Target, the NIPSNAP domain-containing protein from Pantoea: MTFRLDEHLHNRMDKMKQVRIYTLKDSQSAEIYFHKHWPRHRVSLPAFDIYVNDVYLGENCQVIATVTYQEGADIQAINQKYMSSEAFMSDMKGFDMSSILRVDEITIKETLF

Starting antibody Fv, numbered sequentially along each chain: VH: QVQLQESGPGLVKPSETLSLTCTVSGFSISGYWWHWVRQAPGKGLEWLGVINFARFKLYNTPFTSRLTISVDTSKNQFSLKLSSVTAADTAVYYCARDDSDALDHWGQGTLVTVSS VL: EIVLTQSPDFQSVTPKEKVTITCRASQSVGDLLHWYQQKPDQSPKLLIKHASTLESGIPSRFSGSGSGTDFTLTINSLEAEDAATYYCQQDFRLPDTFGQGTKLEIK

All structures and effects on binding described here are computed predictions, not laboratory measurements.

## Mutant 1: VL G30L

VL G30L, in CDR-L1, increases predicted affinity over the starting design and becomes the current lead. Glycine only grazes target Q28, whereas leucine rests against Q28 and I32, probably burying exposed nonpolar surface on this helix.

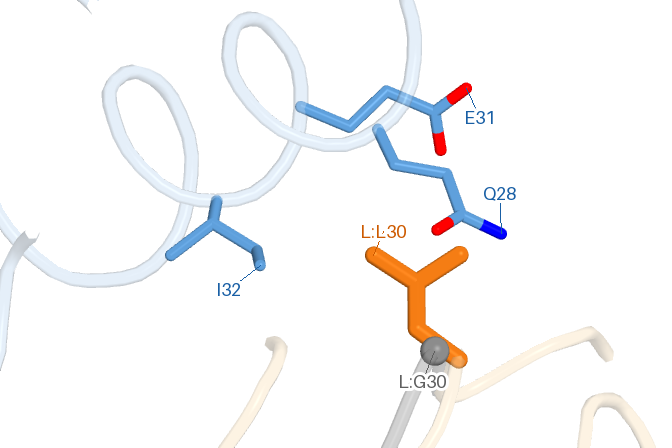
VL G30L beside target Q28, E31 and I32, with the old side chain gray, the new one orange and target residues blue. The close-ups each come from a single predicted structure, whose polar contacts are dashed; the text goes by what most predictions agree on, which may be fewer bonds.

## Mutant 2: VH K57A and VL L32Y

Together, VH K57A and VL L32Y greatly increase predicted affinity, and both are carried forward. VH position 57 scarcely reaches target V43 before or after. The tyrosine, like the leucine, lies against target I32 and K36, and its ring may cover them better, although neither change is tested alone. Elsewhere, VH N52 and the VH G31 backbone gain hydrogen bonds to target S90 and K93, respectively, while VH D98 loses its salt bridge to target R40.

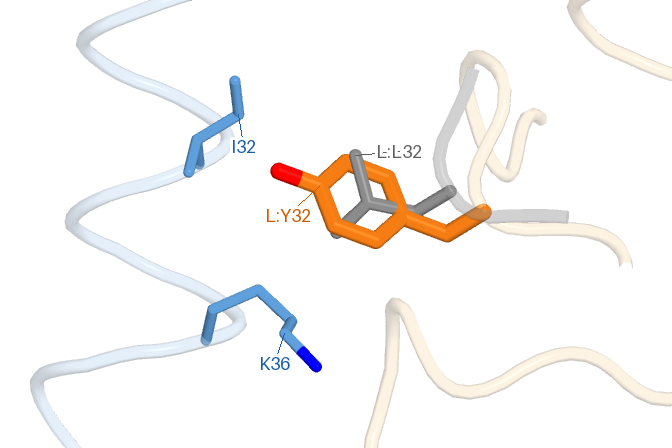
VL L32Y with target I32 and K36.

## Mutant 3: VH G31I and F53W

With VH G31I and F53W, predicted affinity falls far below that of the current lead. Isoleucine loses the glycine's backbone hydrogen bond to target K93. Tryptophan keeps target E86 and S90 but trades M89 for A87, and VH A54 parts from target E86. Added bulk at either position may fit poorly.

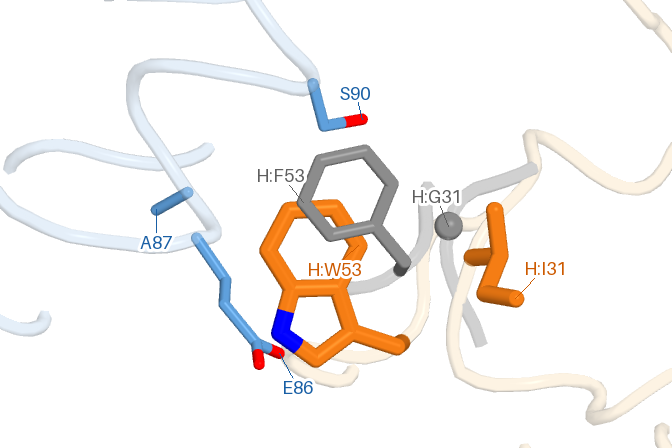
VH G31I and F53W near target E86, A87 and S90, with the old binder overlaid on the new pose.

## Mutant 4: VL Y32M

VL Y32M sharply decreases predicted affinity. Methionine still meets target I32 and K36, but VH N52, F53 and A54 lose packing against target S90, M89 and E86, respectively. A flexible side chain may support the binder's orientation less well than tyrosine.

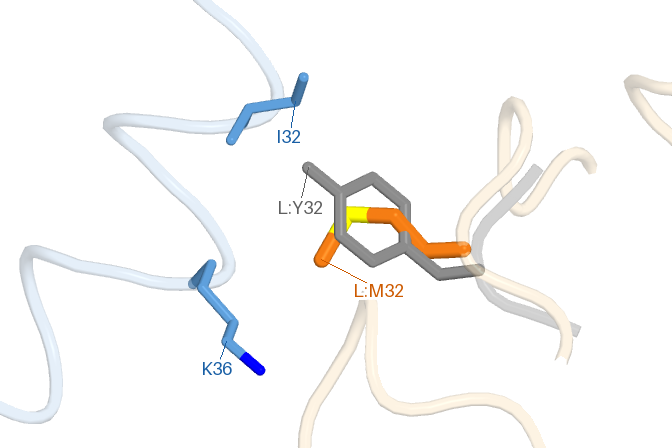
VL Y32M with target I32 and K36.

## Mutant 5: VH D98Q

The CDR-H3 change VH D98Q brings a large decrease in predicted affinity. Aspartate only brushes target K93, and glutamine only brushes R40, so direct contacts do not explain it. The pose shifts, however, and the hydrogen bonds from VH G31 and N52 disappear. The negative charge may help position the binder near these basic target residues.

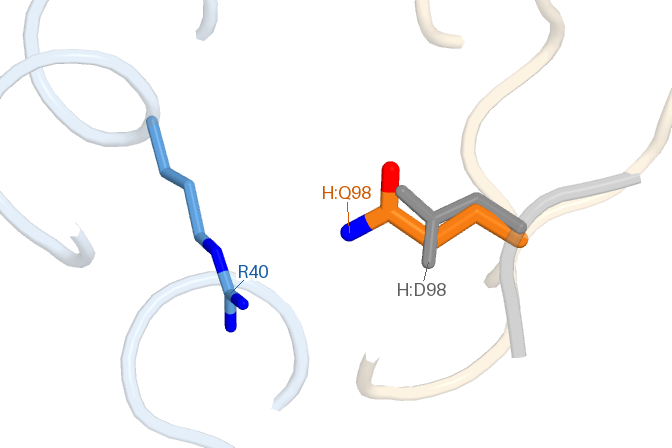
VH D98Q near target R40, with the old binder overlaid on the new pose.

## Mutant 6: VH D101S

VH D101S, in the same loop, decreases predicted affinity steeply. Aspartate forms a salt bridge with target K36, while the short, neutral serine makes no lasting contact. Losing that charge pair is the likely cause, along with reduced packing by VH F53 and A54.

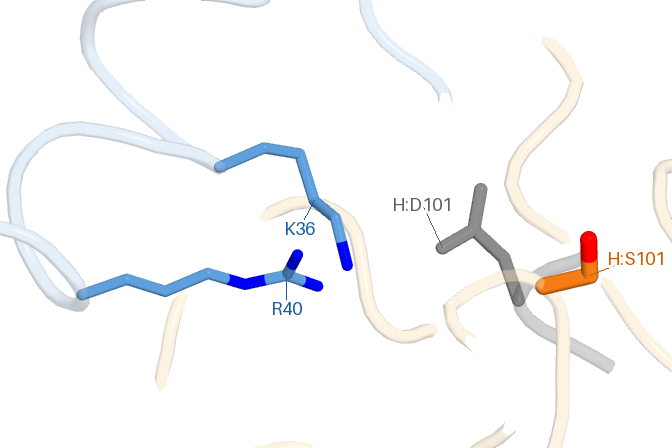
VH D101S with target K36 and R40.

## Mutant 7: VH F56W and VL L30S

When VH F56W accompanies VL L30S, predicted affinity decreases greatly. In the current lead, the phenylalanine covers target V43, S44 and A47, and the leucine covers Q28 and I32. The mutant cannot be placed reliably, so its contacts are unknown. Crowding by tryptophan and lost nonpolar contact with serine are both plausible.

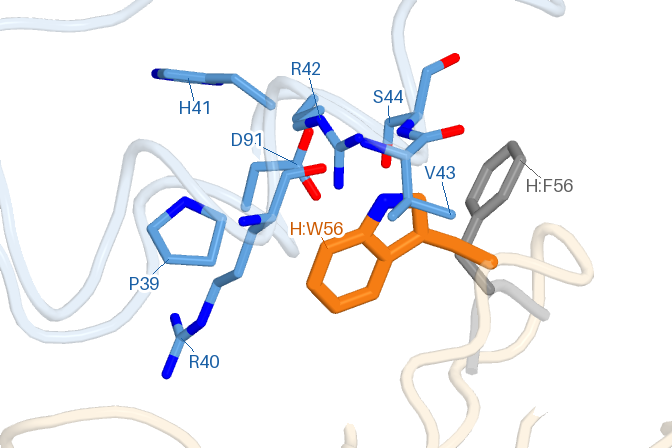
VH F56W with target P39 through S44 and D91.

## Mutant 8: VH Y32L and VL Y32D

Combining VH Y32L with VL Y32D causes a large decrease in predicted affinity. The binder adopts a different pose, in which VH position 32 skims target G94 and D96 instead of K93. VL D32 forms a salt bridge with target R40 but gives up the tyrosine's packing against I32 and K36. The new charge pair apparently cannot offset what is lost.

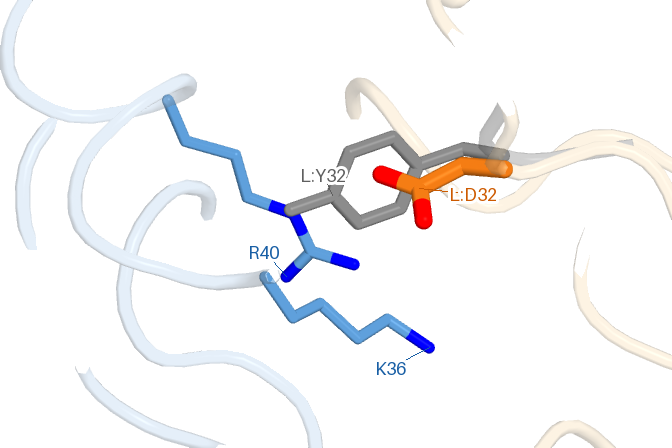
VL Y32D near target K36 and R40, with the old binder overlaid on the new pose.

## Mutant 9: VH N52Y and VL D91W

For VH N52Y with VL D91W, predicted affinity decreases sharply. Tyrosine lies against target R40, V43 and S90, and replaces the asparagine's hydrogen bond to S90 with bonds to target D91 and the R40 backbone. Tryptophan keeps the backbone hydrogen bond to target K36 but cannot form the aspartate's salt bridge. Either lost interaction may outweigh the new contacts.

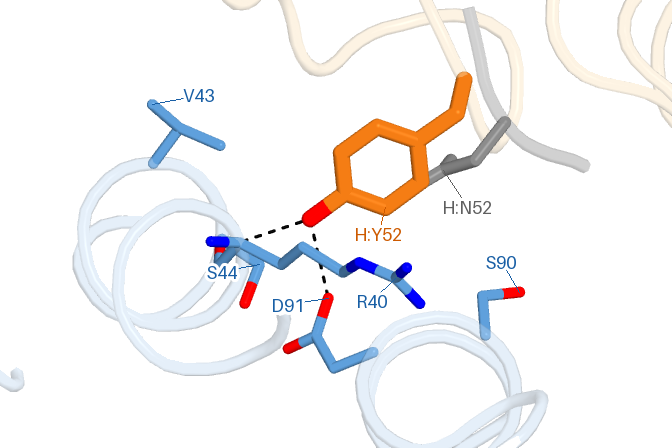
VH N52Y with target R40, V43, S44, S90 and D91.

## Mutant 10: VL F92Y

VL F92Y, in CDR-L3, greatly decreases predicted affinity. The ring stays against target I32, H35 and K36 but leaves E31. The pose shifts, and VH N52 bonds to target S44 instead of S90. The added hydroxyl may be hard to accommodate without displacing the binder.

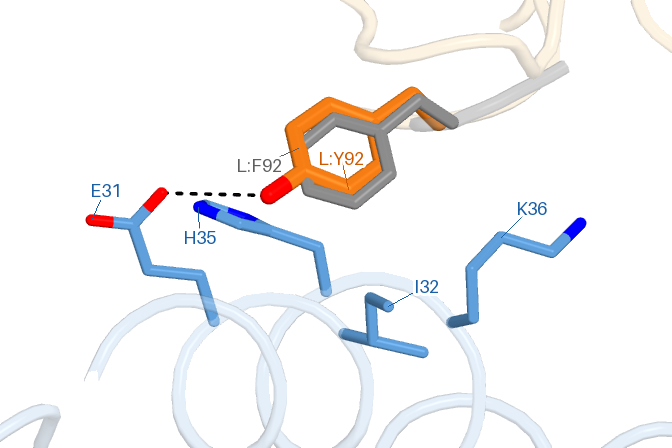
VL F92Y with target E31, I32, H35 and K36.

## Mutant 11: VH F56I and VL F92L

VH F56I paired with VL F92L decreases predicted affinity. Isoleucine retains target V43 and S44 but not A47, while leucine retains target I32 and H35 but not E31 or K36. The smaller side chains appear to cover less surface, though their effects cannot be separated.

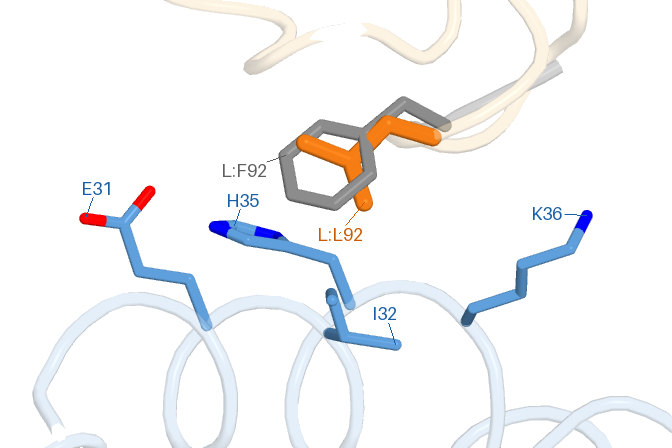
VL F92L with target E31, I32, H35 and K36.

## Mutant 12: VL Y32F

Removing a hydroxyl through VL Y32F leads to a large decrease in predicted affinity. Packing against target I32 and K36 persists, but the binder moves and VH N52 again switches from target S90 to S44. The hydroxyl seems to matter, although it shows no hydrogen bond to the target that would explain why.

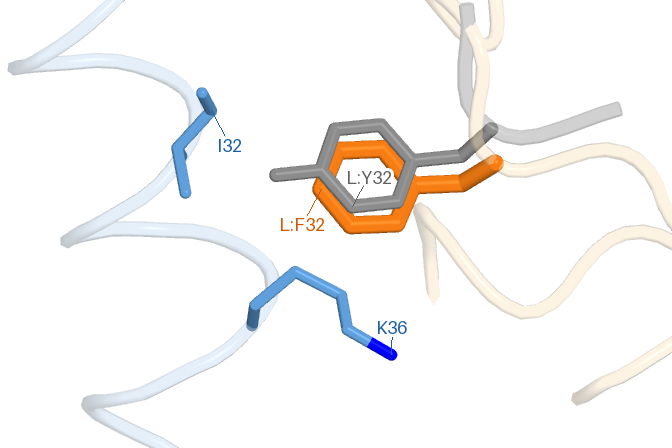
VL Y32F with target I32 and K36.

## Mutant 13: VH F53Y and L58V

With VH F53Y and L58V, both in CDR-H2, predicted affinity decreases steeply. Tyrosine hydrogen-bonds to the backbone of target E86 and A87 but no longer lies against M89 and S90. The shorter valine hardly reaches target V43. The pose shifts and VH N52 releases target S90, suggesting that the new bonds do not compensate for the disturbed fit.

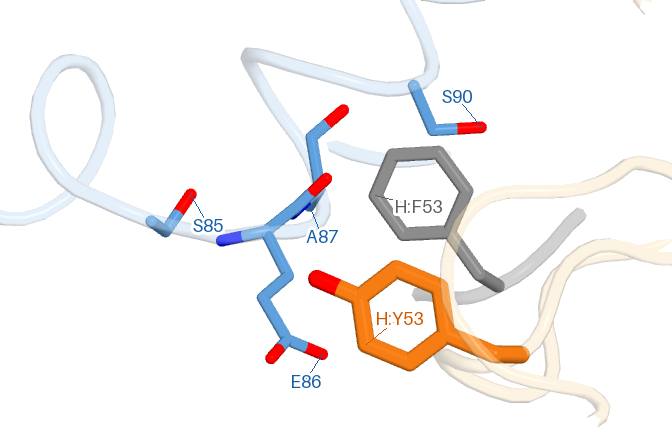
VH F53Y near target S85, E86, A87 and S90, with the old binder overlaid on the new pose.

## Mutant 14: VH W33D and VL F92L

VH W33D paired with VL F92L increases predicted affinity, and this mutant becomes the current lead. Aspartate gives up the tryptophan's packing against target R40 and hydrogen bond to S90, and only grazes S90 and K93. Leucine keeps target I32, H35 and K36, while the E31 contact passes to VL L30.

These contacts do not readily explain the gain, though a negative charge may suit nearby target R40 and K93. VL F92L also occurs in mutant 11, with the opposite outcome, but neither change is tested alone.

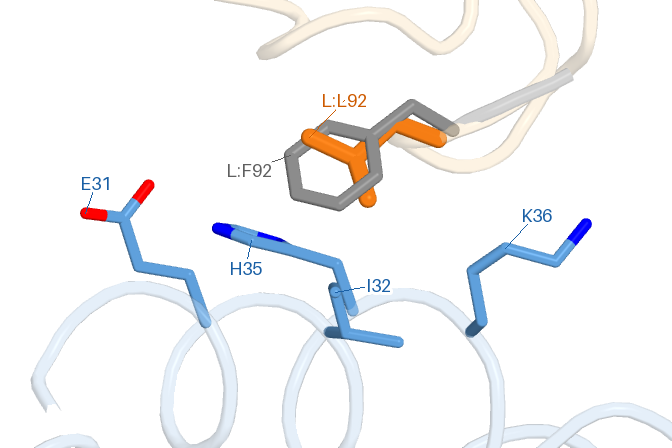
VL F92L beside target E31, I32, H35 and K36.

## Mutant 15: VH F53V and A54K

Adding VH F53V and A54K to the current lead greatly decreases predicted affinity. Valine loses all of the phenylalanine's packing against target E86, M89, S90 and K93. Lysine gains a salt bridge to target E86 but drops the alanine's contact with A87. The missing ring probably costs more than the charge pair returns.

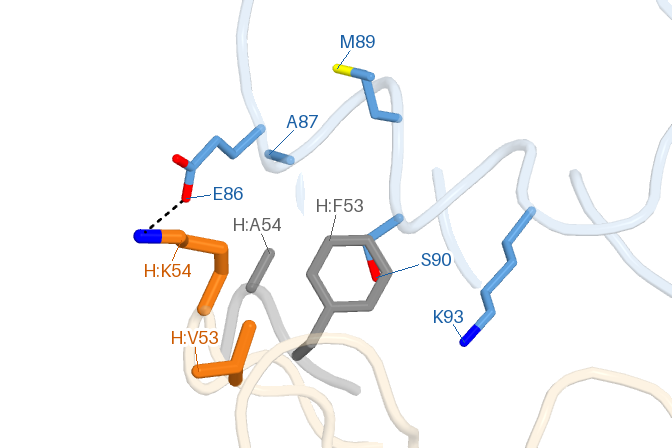
VH F53V and A54K with target E86, A87, M89, S90 and K93.

## Final design

Mutant 14 is the best overall, carrying VH W33D and K57A with VL G30L, L32Y and F92L. Its predicted affinity is far above that of the starting design, and its interface is modelled with confidence.

Final sequence: VH: QVQLQESGPGLVKPSETLSLTCTVSGFSISGYDWHWVRQAPGKGLEWLGVINFARFALYNTPFTSRLTISVDTSKNQFSLKLSSVTAADTAVYYCARDDSDALDHWGQGTLVTVSS VL: EIVLTQSPDFQSVTPKEKVTITCRASQSVLDYLHWYQQKPDQSPKLLIKHASTLESGIPSRFSGSGSGTDFTLTINSLEAEDAATYYCQQDLRLPDTFGQGTKLEIK

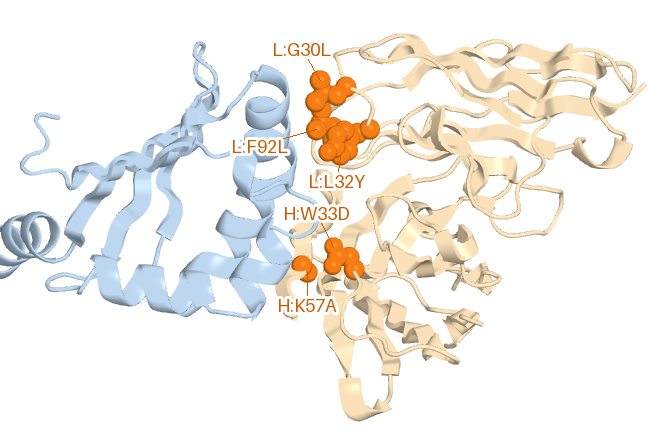
The final complex, with the target pale blue, the binder pale orange and side chains that differ from the start as orange spheres.

## What the predictions favor

Along target Q28 to K36, the predictions favor leucine at VL 30, tyrosine specifically at VL 32, and a nonpolar side chain at VL 92. Target K36 pairs with the acidic VH D101 and VL D91, and target H35 hydrogen-bonds to VL R93. Aspartate is also favored over glutamine at VH 98, despite little direct contact.

CDR-H2 carries the other side of the interface. The hydrophobic VH F56 and L58 cover target P39, V43, S44 and A47. The polar VH N52, aromatic VH F53 and small VH A54 fit the target helix around E86 to S90.

The predictions argue against removing the acids around target K36, adding a hydroxyl at VL 92 or removing it at VL 32. On the weaker evidence of paired changes, they also disfavor replacing VH F53 or F56, or trading established packing for new hydrogen bonds or salt bridges.